User: Here are the two chains, numbered sequentially from the first residue shown, so binder numbers do not follow an antibody scheme.
Target, the YpoC-like domain-containing protein from Sporosarcina, perhaps only one domain of it: MDNSKPTVTKDQIMPYFDKWESLKPEIQQLYDLKQPNASEWMIIAIANYEELLQACAPVGGSDRRTKMEPLNGEERLQFIKDKLISPFALIQLSLLYTELRKKVSRFITN
Binder, a nanobody and the first parent sequence: QVQLVESGGGLVQVGGSLRLSCVVSGSISSLPLLGWYRQAPGKRREMVADIYNNGKSFYAGSVKGRFTISRDNAKKTSYLQMNNVKPEDTGVYYCRLIGRSQYWGQGTQVTVSS

Predicted starting complex, target first:
């Protein structure tokens, strides 16, 4: 088994979670008001999620998969991208962020 | 084709200021999000600041209060005003466009010296 620690620091990942916490209520309001630009903000929130996944990956790693990715994460993310008109997409993205936060919490270092 | 070209990088003294620009060119009519990222040697690329087409912006905690992102939609340009720079601000700064597709600039070096 690989005993090397991933180098995931709080400073590297917390800005992405902070941005998500700021984006989520804004996107919810846009969907509630049926504003067509909700999809643009969803694309931004999705890109932020993808960057967070990369920030969680081991530094200098090769082809190794991150152990922090939510179950079926790639398929779930593609479904979200295909359904941006629906506010259900925001619910599904929120589940991905919540699952990622839980997985990451076990590996955060200072 | 779409290109992002950064300019304004260079050498700046600790505590000094520098202004980066990013011009988006090519056949693209929508620029929902323009952003700035940076990468120091041996480190991961990290978000610095983002600005939406409605003017709302976000900053990494390490630069908040010192850096300001802005945009000129008519010129398809974003700006990063870097004030009170610190040695840890040294790195290659990349412009990013996020929309239906995502695009990166080639980067501009910023070096903070004492």
């Amino acid at each position: 088994m690989d005993n090397s620690k991933p180098t995931v620091t709080k400073d590297q990942i917390m800005p992405y979670f902070d941005k998500w916490e700021s984006l989520k209520p804004e996107i919810q309001q846009l969907y509630d008001l049926k504003q067509p630009n909700a999809s643009e903000w969803m694309i931004i929130a999705i890109a932020n999620y993808e960057e967070l996944l990369q920030a969680c990956a081991p530094v200098g790693g090769s082809d190794r998969r991150t152990k922090m990715e939510p179950l079926n994460g790639e398929e779930r993310l593609q479904f979200i991208k295909d359904k941006l008109i629906s506010p259900f997409a925001l619910i599904q993205l929120s589940l991905l962020y919540t699952e990622l936060r839980k997985k990451v919490s076990r590996f955060i270092t200072n | 084709q779409v290109q992002l070209v950064e300019s304004g990088g260079g050498l700046v003294q600790v505590g000094g200021s520098l202004r980066l620009s990013c011009v988006v060119s090519g056949s693209i009519s929508s620029l929902p999000l323009l952003g700035w990222y940076r990468q120091a040697p041996g480190k991961r690329r990290e978000m610095v600041a983002d600005i939406y087409n409605n003017g709302k912006s976000f900053y990494a905690g390490s630069v908040k209060g010192r850096f300001t992102i802005s945009r000129d939609n008519a010129k398809k340009t974003s700006y990063l005003q870097m004030n009170n720079v610190k040695p840890e601000d040294t790195g290659v700064y990349y412009c990013r466009l996020i929309g239906r597709s995502q695009y990166w600039g080639q980067g501009t070096q910023v070096t903070v010296s004492s």
How does this binder sit on the target, and how firm is the evidence?

Reply: Nothing here comes from the bench: the structures and the effects on binding are all a model's predictions. In the modelled complex, the nanobody covers a mostly helical face of the target. Three charge pairs span the interface: binder D50 with target K19, K56 with E26, and R96 with E51. Between them lies a greasier patch, where Y52 in CDR2 rests against target L23, W41 and I44, L33 in CDR1 meets I44, and I98 in CDR3 meets A47. F58 covers K19 and S22, and P32 lies against E40. From the framework, Y37 hydrogen-bonds to E51, M47 touches P15, Y16 and K19, and R44 reaches the backbone of Q54, A57 and P58.

User: The first step combines L33I in CDR1 with D50S and F58A in CDR2. What happens?

Reply: L33 touches target I44, D50 pairs with K19, and F58 lies over K19 and S22. The triple variant is predicted to bind much worse, so the parent sequence stays. The model finds no dependable placement for it, so there are no new contacts to read. A likely factor is the loss of both a negative charge and a large aromatic ring beside K19, though the three substitutions can't be separated.

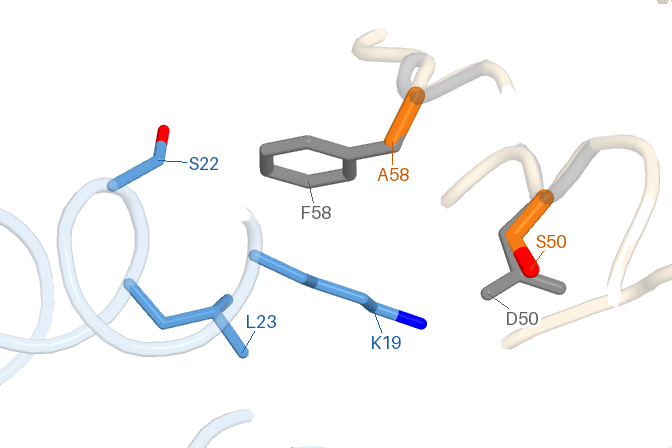
D50S and F58A near target K19, S22 and L23, laid onto the earlier pose, with old side chains gray, new ones orange and target residues blue. Here and below, any dashes link polar atoms that lie close in one sampled model; the text goes by what most predictions agree on, which may be fewer bonds.

User: The next step is I98P, in CDR3. Does proline suit that spot?

Reply: I98 rests against target A47. With proline there, the design ranks worse, and the parent sequence is kept. P98 makes no lasting contact with the target, Y52 loses I44, and K56 loses its charge pair with E26. Proline is smaller and more rigid than isoleucine, which probably costs greasy contact here.

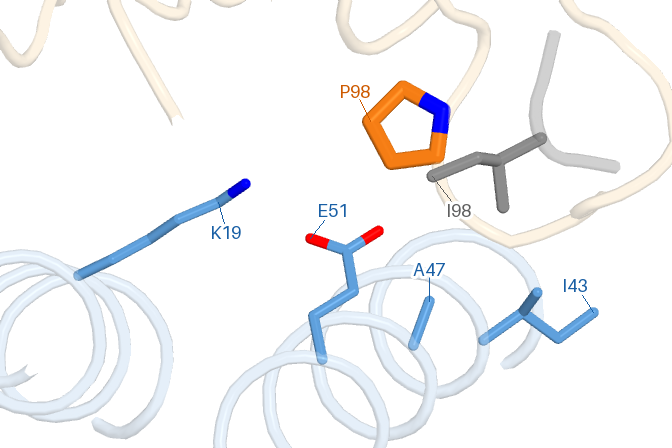
I98P, with target K19, I43, A47 and E51.

User: What about G99P, one position along in CDR3?

Reply: G99 only grazes target I43. The substitution is predicted to diminish binding, so it is not carried forward. Yet P99 gains contact with E40 and I43, and I98 now reaches I44. Against that, the whole binder shifts and Y52 loses I44. The contacts alone don't settle why the result is worse.

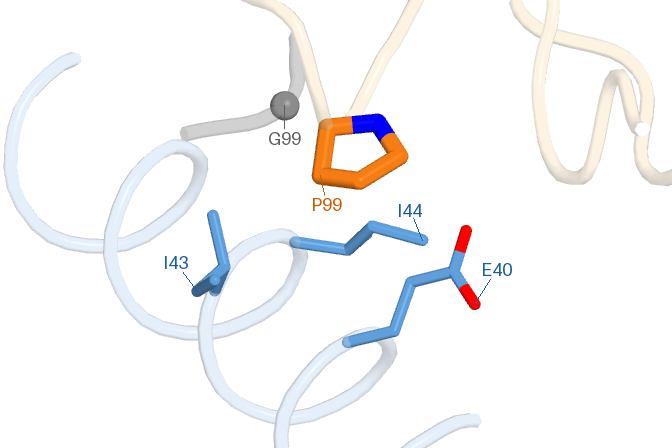
G99P, with target E40, I43 and I44.

User: Now F58L in CDR2, with R96Y and Q102V in CDR3?

Reply: F58 covers target K19 and S22, R96 pairs with E51, and Q102 comes near A47 and E50. Together, the three substitutions are predicted to make binding much worse, and the parent sequence stands. No trustworthy pose emerges. Tyrosine cannot replace the positive charge facing E51, which may matter, but the step doesn't isolate it.

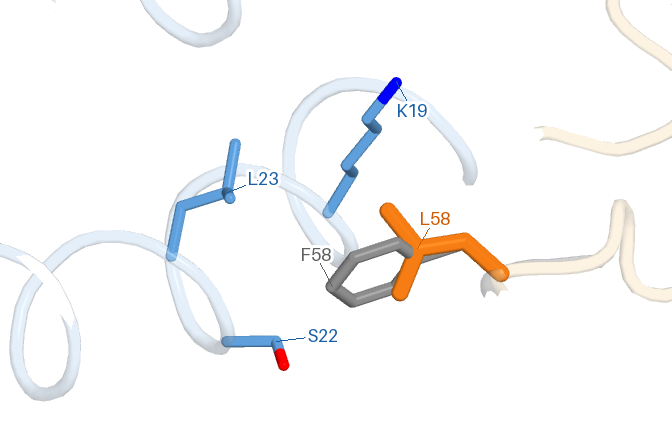
F58L near target K19, S22 and L23, laid onto the earlier pose.

User: And D50K with Y52V in CDR2, plus I98M in CDR3?

Reply: D50 pairs with target K19, Y52 spans L23, W41 and I44, and I98 touches A47. This variant ranks far worse, leaving the parent sequence unchanged. Again the model can't place it reliably. D50K puts a positive charge where the partner is already positive, so repulsion is a reasonable suspect among the three.

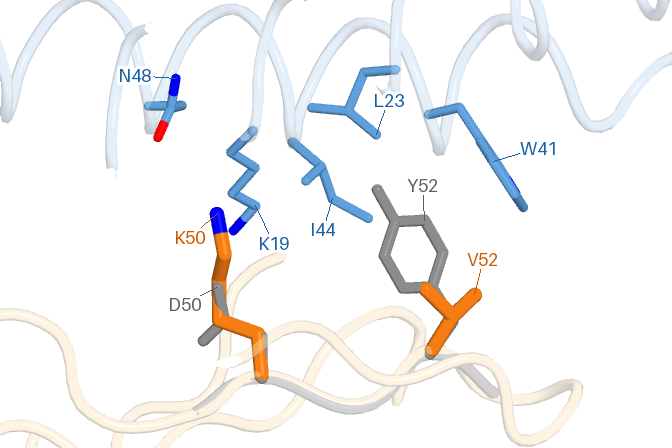
D50K and Y52V near target K19, L23, W41, I44 and N48, laid onto the earlier pose.

User: The same region again: D50F, Y52R and, in CDR3, R96K?

Reply: The old residues are the acid facing target K19, the ring over L23, W41 and I44, and the arginine paired with E51. A large drop in binding is predicted, and none of the three is kept. The pose is unreliable here too. D50F removes the charge that answers K19, while Y52R puts a charge into a largely greasy patch; either could contribute.

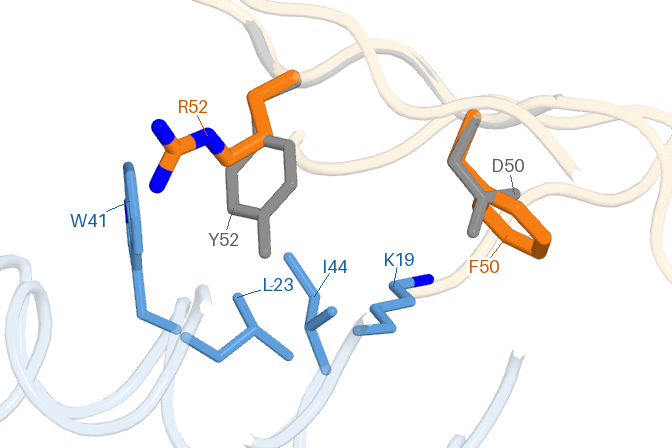
D50F and Y52R near target K19, L23, W41 and I44, laid onto the earlier pose.

User: Next is P32W alone, in CDR1. What does that bring?

Reply: P32 lies against target E40. P32W is predicted to boost binding by a large margin, so W32 enters the parent sequence. The new side chain touches both E40 and I43 and adds a hydrogen bond to E40. Elsewhere, Y37 reaches Y16, A60 reaches P15, and W104 reaches E51. Tryptophan's larger surface is the likely reason.

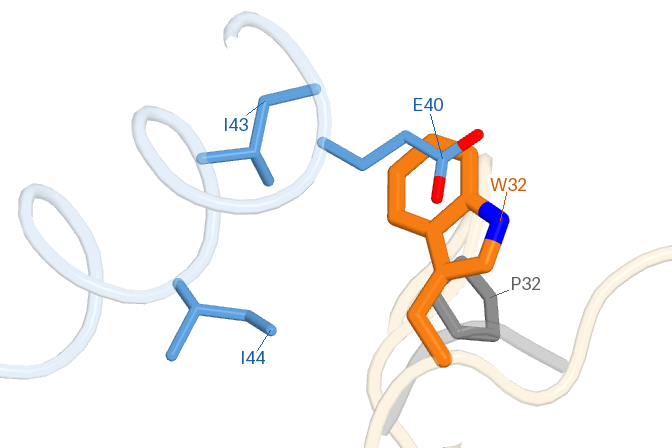
P32W, with target E40, I43 and I44.

User: From that parent sequence, what do W32P, L33Q and Y52V do together?

Reply: W32 holds target E40 and I43, L33 touches I44, and Y52 covers K19, L23, W41 and I44. The combination ranks better still, so the parent sequence now has P32, Q33 and V52. V52 keeps only W41, but Q33 hydrogen-bonds to K19 while still touching I44, and P32 meets E40 and I44. New hydrogen bonds also join S30 to E40, Y37 to E51, and K56 to S22. The added polar contacts may outweigh the lost aromatic surface, but no single substitution can claim the gain.

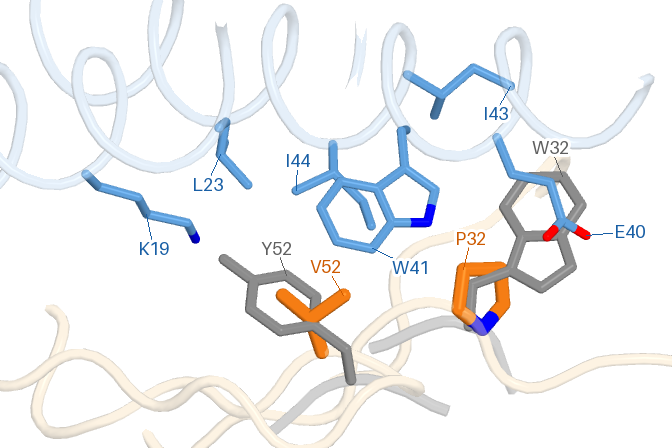
W32P and Y52V, with target K19, L23, E40, W41, I43 and I44.

User: Then S101G, in CDR3?

Reply: S101 has no lasting contact with the target. Predicted binding is essentially unchanged, and the parent sequence stays as it was. G101 makes no contact either, though R44 gains a hydrogen bond to the backbone of target P58. A side chain that touches nothing plausibly has little to lose.

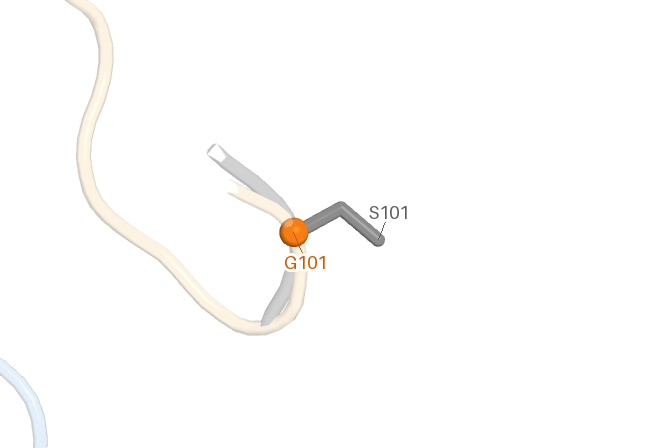
S101G, with no target residue close enough to be drawn.

User: How about three CDR2 substitutions, D50E, N53L and K56Q?

Reply: D50 pairs with target K19, N53 sits loosely near E40 and W41, and K56 pairs with E26 and hydrogen-bonds to S22. The trio is predicted to bind worse and is dropped. E50 keeps the pairing with K19, and L53 stays only loosely near E40. Q56 keeps S22 but, being uncharged, loses the charge pair with E26, a likely part of the cost. Y37 also loses E51.

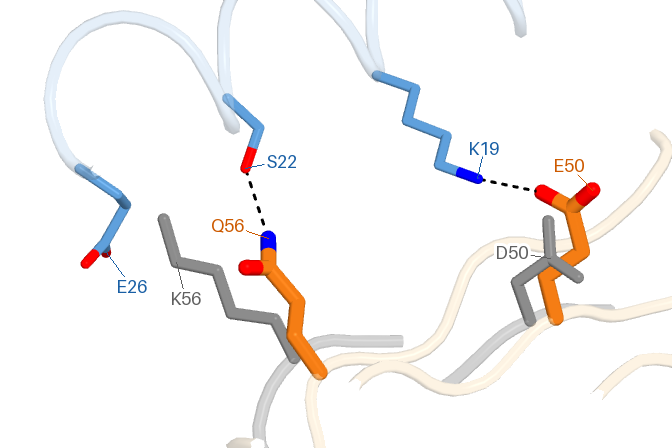
D50E and K56Q, with target K19, S22 and E26.

User: Now V52W and Y59V, together with R100S in CDR3?

Reply: V52 touches target W41, while Y59 and R100 only skirt P15 and I43. This variant ranks about level with the parent sequence, which is retained. W52 spreads over K19, L23 and W41, and M47 gains P15 and Y16. However, V59 and S100 make no firm contact, and K56 loses its hydrogen bond to S22. Gains and losses may roughly cancel.

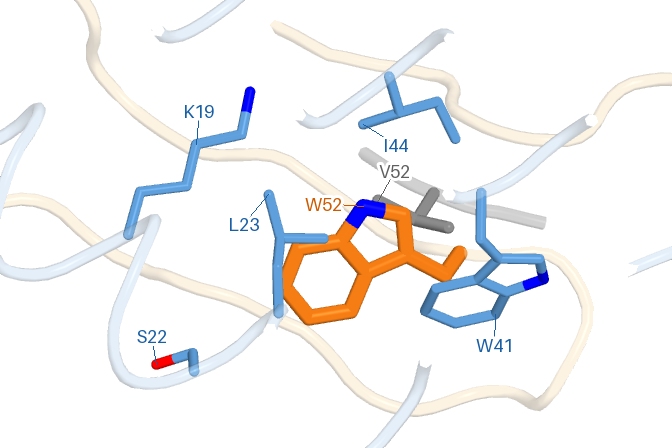
V52W, with target K19, S22, L23, W41 and I44.

User: What of P32R, D50Q and R100I?

Reply: P32 touches target E40 and I44, D50 pairs with K19, and R100 sits near I43. The triple is predicted to bind much worse, so P32, D50 and R100 remain. R32 does form a charge pair with E40, but Q50 offers K19 only an uncharged hydrogen bond, I100 finds no lasting contact, and S30 loses E40. Losing the acid at 50 may outweigh the new pair.

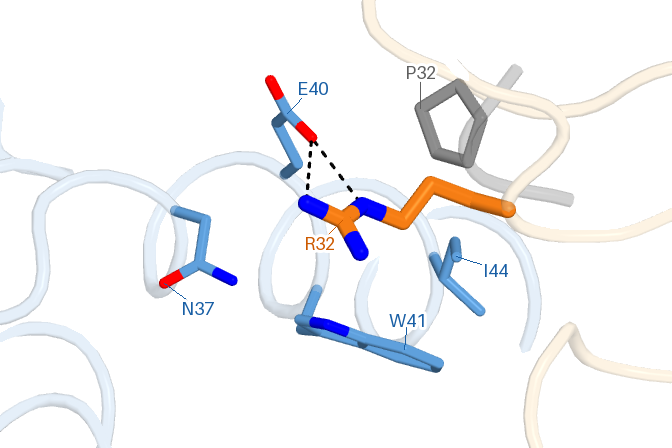
P32R, with target N37, E40, W41 and I44.

User: P32R once more, this time with K56Y and F58D?

Reply: Here P32 touches target E40 and I44, K56 pairs with E26, and F58 covers K19 and S22. Binding is predicted to fall sharply, and the parent sequence holds. The model gives no dependable pose. K56Y removes the positive charge facing E26, one plausible cause among three.

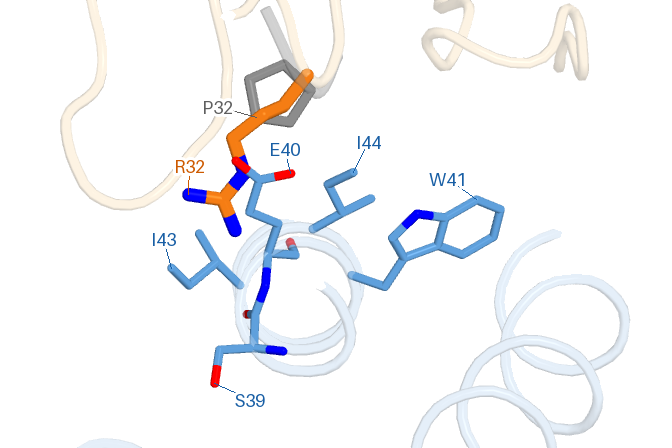
P32R near target S39, E40, W41, I43 and I44, laid onto the earlier pose.

User: And N54L by itself, in CDR2?

Reply: N54 lies against target W41. The substitution ranks worse, so asparagine stays. L54 still touches W41, and V52 even gains I44, so the contacts don't explain the drop.

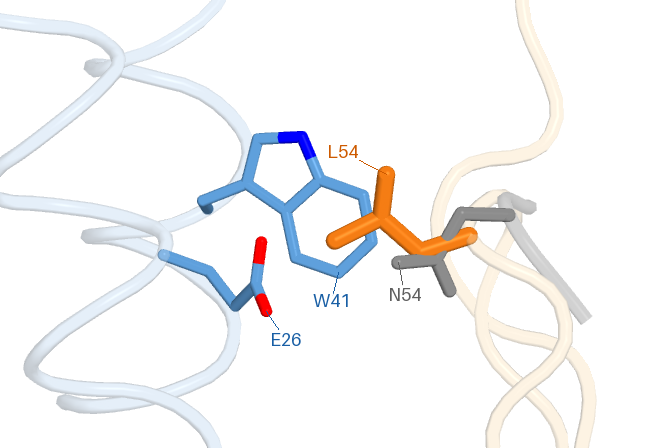
N54L, with target E26 and W41.

User: Next come N53L, K56D and G99D. How do they fare?

Reply: N53 and G99 have only loose contact, near target E40 and W41 and near I43, while K56 pairs with E26. Together they are predicted to diminish binding strongly, and none is adopted. L53 loses its hold, D56 merely comes near S22, and D99 lies close to E40, another acid. Replacing an attraction with E26 and adding a repulsion near E40 would both be expected to hurt.

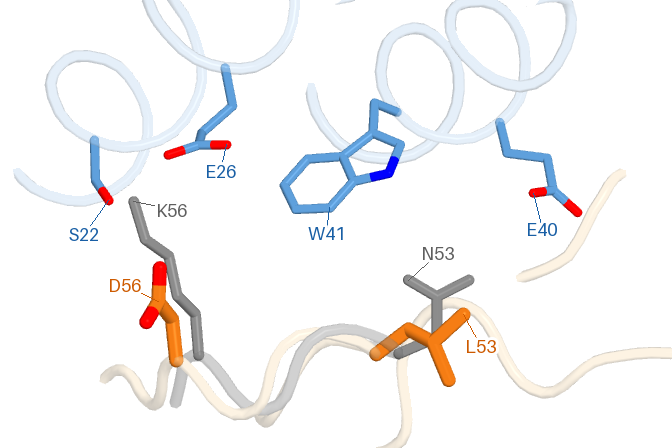
N53L and K56D, with target S22, E26, E40 and W41.

User: V52W and Y59V return, now with G99S instead of R100S. What changes?

Reply: As before, V52 touches target W41, and Y59 and G99 only skirt P15 and I43. This set is predicted to bind better, so W52, V59 and S99 join the parent sequence. W52 covers K19, S22, L23 and W41, while M47 gains P15 and Y16. V59 has no firm contact, S99 stays near I43, and Q33 loses its hydrogen bond to K19. The broad aromatic surface at 52 probably helps, but the level result with R100S shows that the companions matter too.

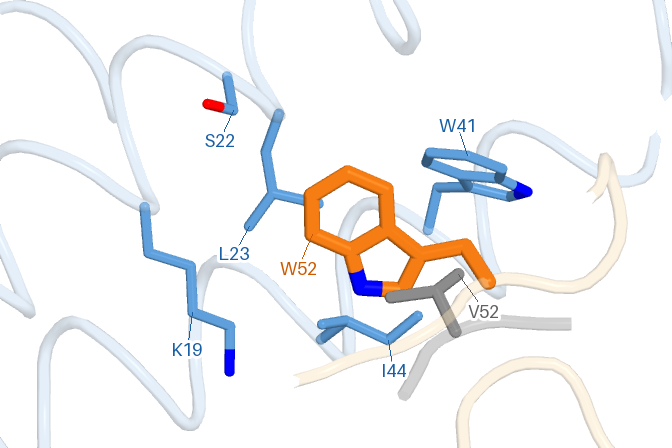
V52W, with target K19, S22, L23, W41 and I44.

User: On that parent sequence, what does N54K do?

Reply: N54 now hydrogen-bonds to target E26 and touches W41. N54K ranks far worse and is rejected. K54 only hovers near E26, despite its opposite charge, and leaves W41. M47 and W52 both lose K19, although P32 gains W41 and I44. The lost contacts probably outweigh any attraction to E26.

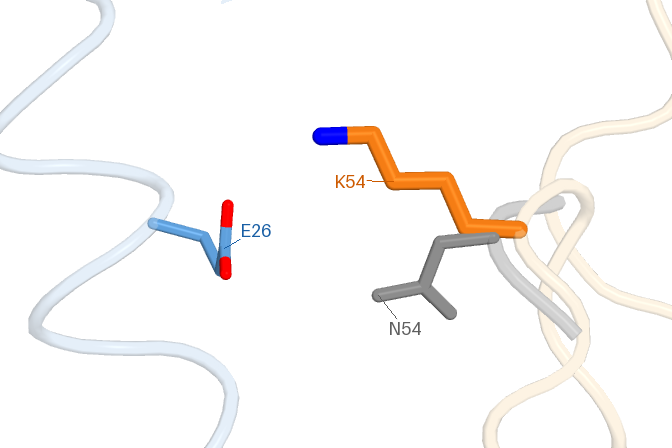
N54K near target E26, with the old binder laid onto the new pose.

User: And W52L, N54S and R100L together?

Reply: W52 spans target K19, S22, L23 and W41, N54 holds E26 and W41, and R100 touches I43. The trio is predicted to bind worse, so the parent sequence survives. L52 keeps only W41 and S54 nothing lasting, while L100 touches E40 and hydrogen-bonds to it through its own backbone. Leucine's smaller surface at 52 is a likely cost, though not an isolated one.

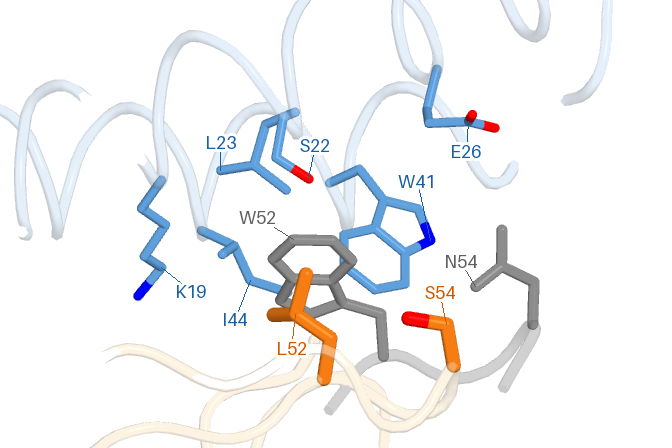
W52L and N54S, with target K19, S22, L23, E26, W41 and I44.

User: W52L again, with K56N and Q102K?

Reply: W52 has the same broad contact, K56 pairs with target E26, and Q102 sits near A47 and E51. This version ranks far worse, and nothing from it is kept. L52 again retains only W41, and N56 loses the charge pair. K102 does pair with E50, but that evidently doesn't compensate in the prediction.

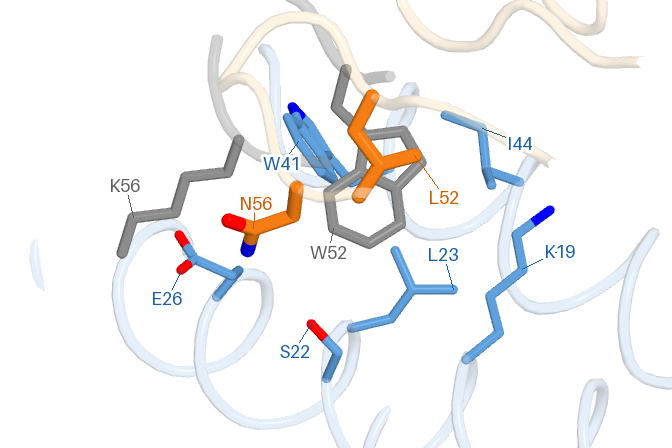
W52L and K56N, with target K19, S22, L23, E26, W41 and I44.

User: Which sequence stands at the end, and what does this target want from a binder?

Reply: The best design is the parent sequence from the second V52W step. It differs from the start by L33Q, Y52W, Y59V and G99S, and is predicted to bind far better.
Final binder: QVQLVESGGGLVQVGGSLRLSCVVSGSISSLPQLGWYRQAPGKRREMVADIWNNGKSFVAGSVKGRFTISRDNAKKTSYLQMNNVKPEDTGVYYCRLISRSQYWGQGTQVTVSS

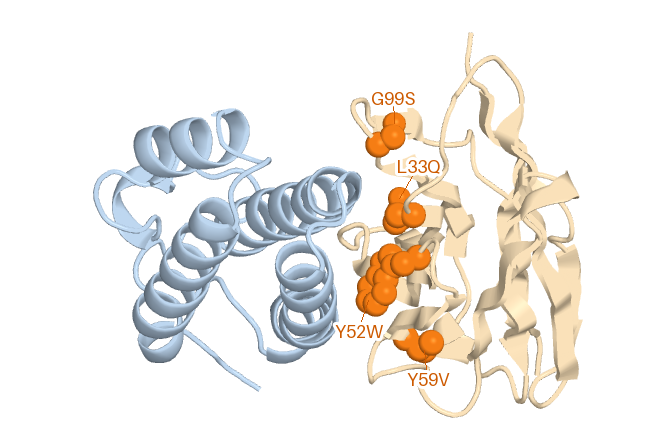
The whole final complex, target pale blue and binder pale orange, with side chains that differ from the start as orange spheres.

The predictions favor matching the target's charges. They favor an acid at 50 for K19, since every variant without one ranks far worse, though always alongside other substitutions. They favor lysine at 56 for E26 and arginine at 96 for E51; replacements there also lose, again only in combinations.

Between the charges, the target seems to want surface. Tryptophan at 52 appears in the best design, and leucine there sits in two losing sets. An aromatic at 58 looks worth keeping, as does isoleucine at 98, where proline alone ranks worse. At 54, asparagine is favored: leucine and lysine each lose alone.

Position 32 is subtler. Tryptophan alone helps greatly, yet proline returns in a better combination, while arginine appears only in losing sets. At 99, proline alone ranks worse and an acid near E40 looks risky, whereas serine is tolerated in the best design. Y37, R44 and M47 keep contact throughout the final interface but were never varied, so their importance is inferred from contacts alone.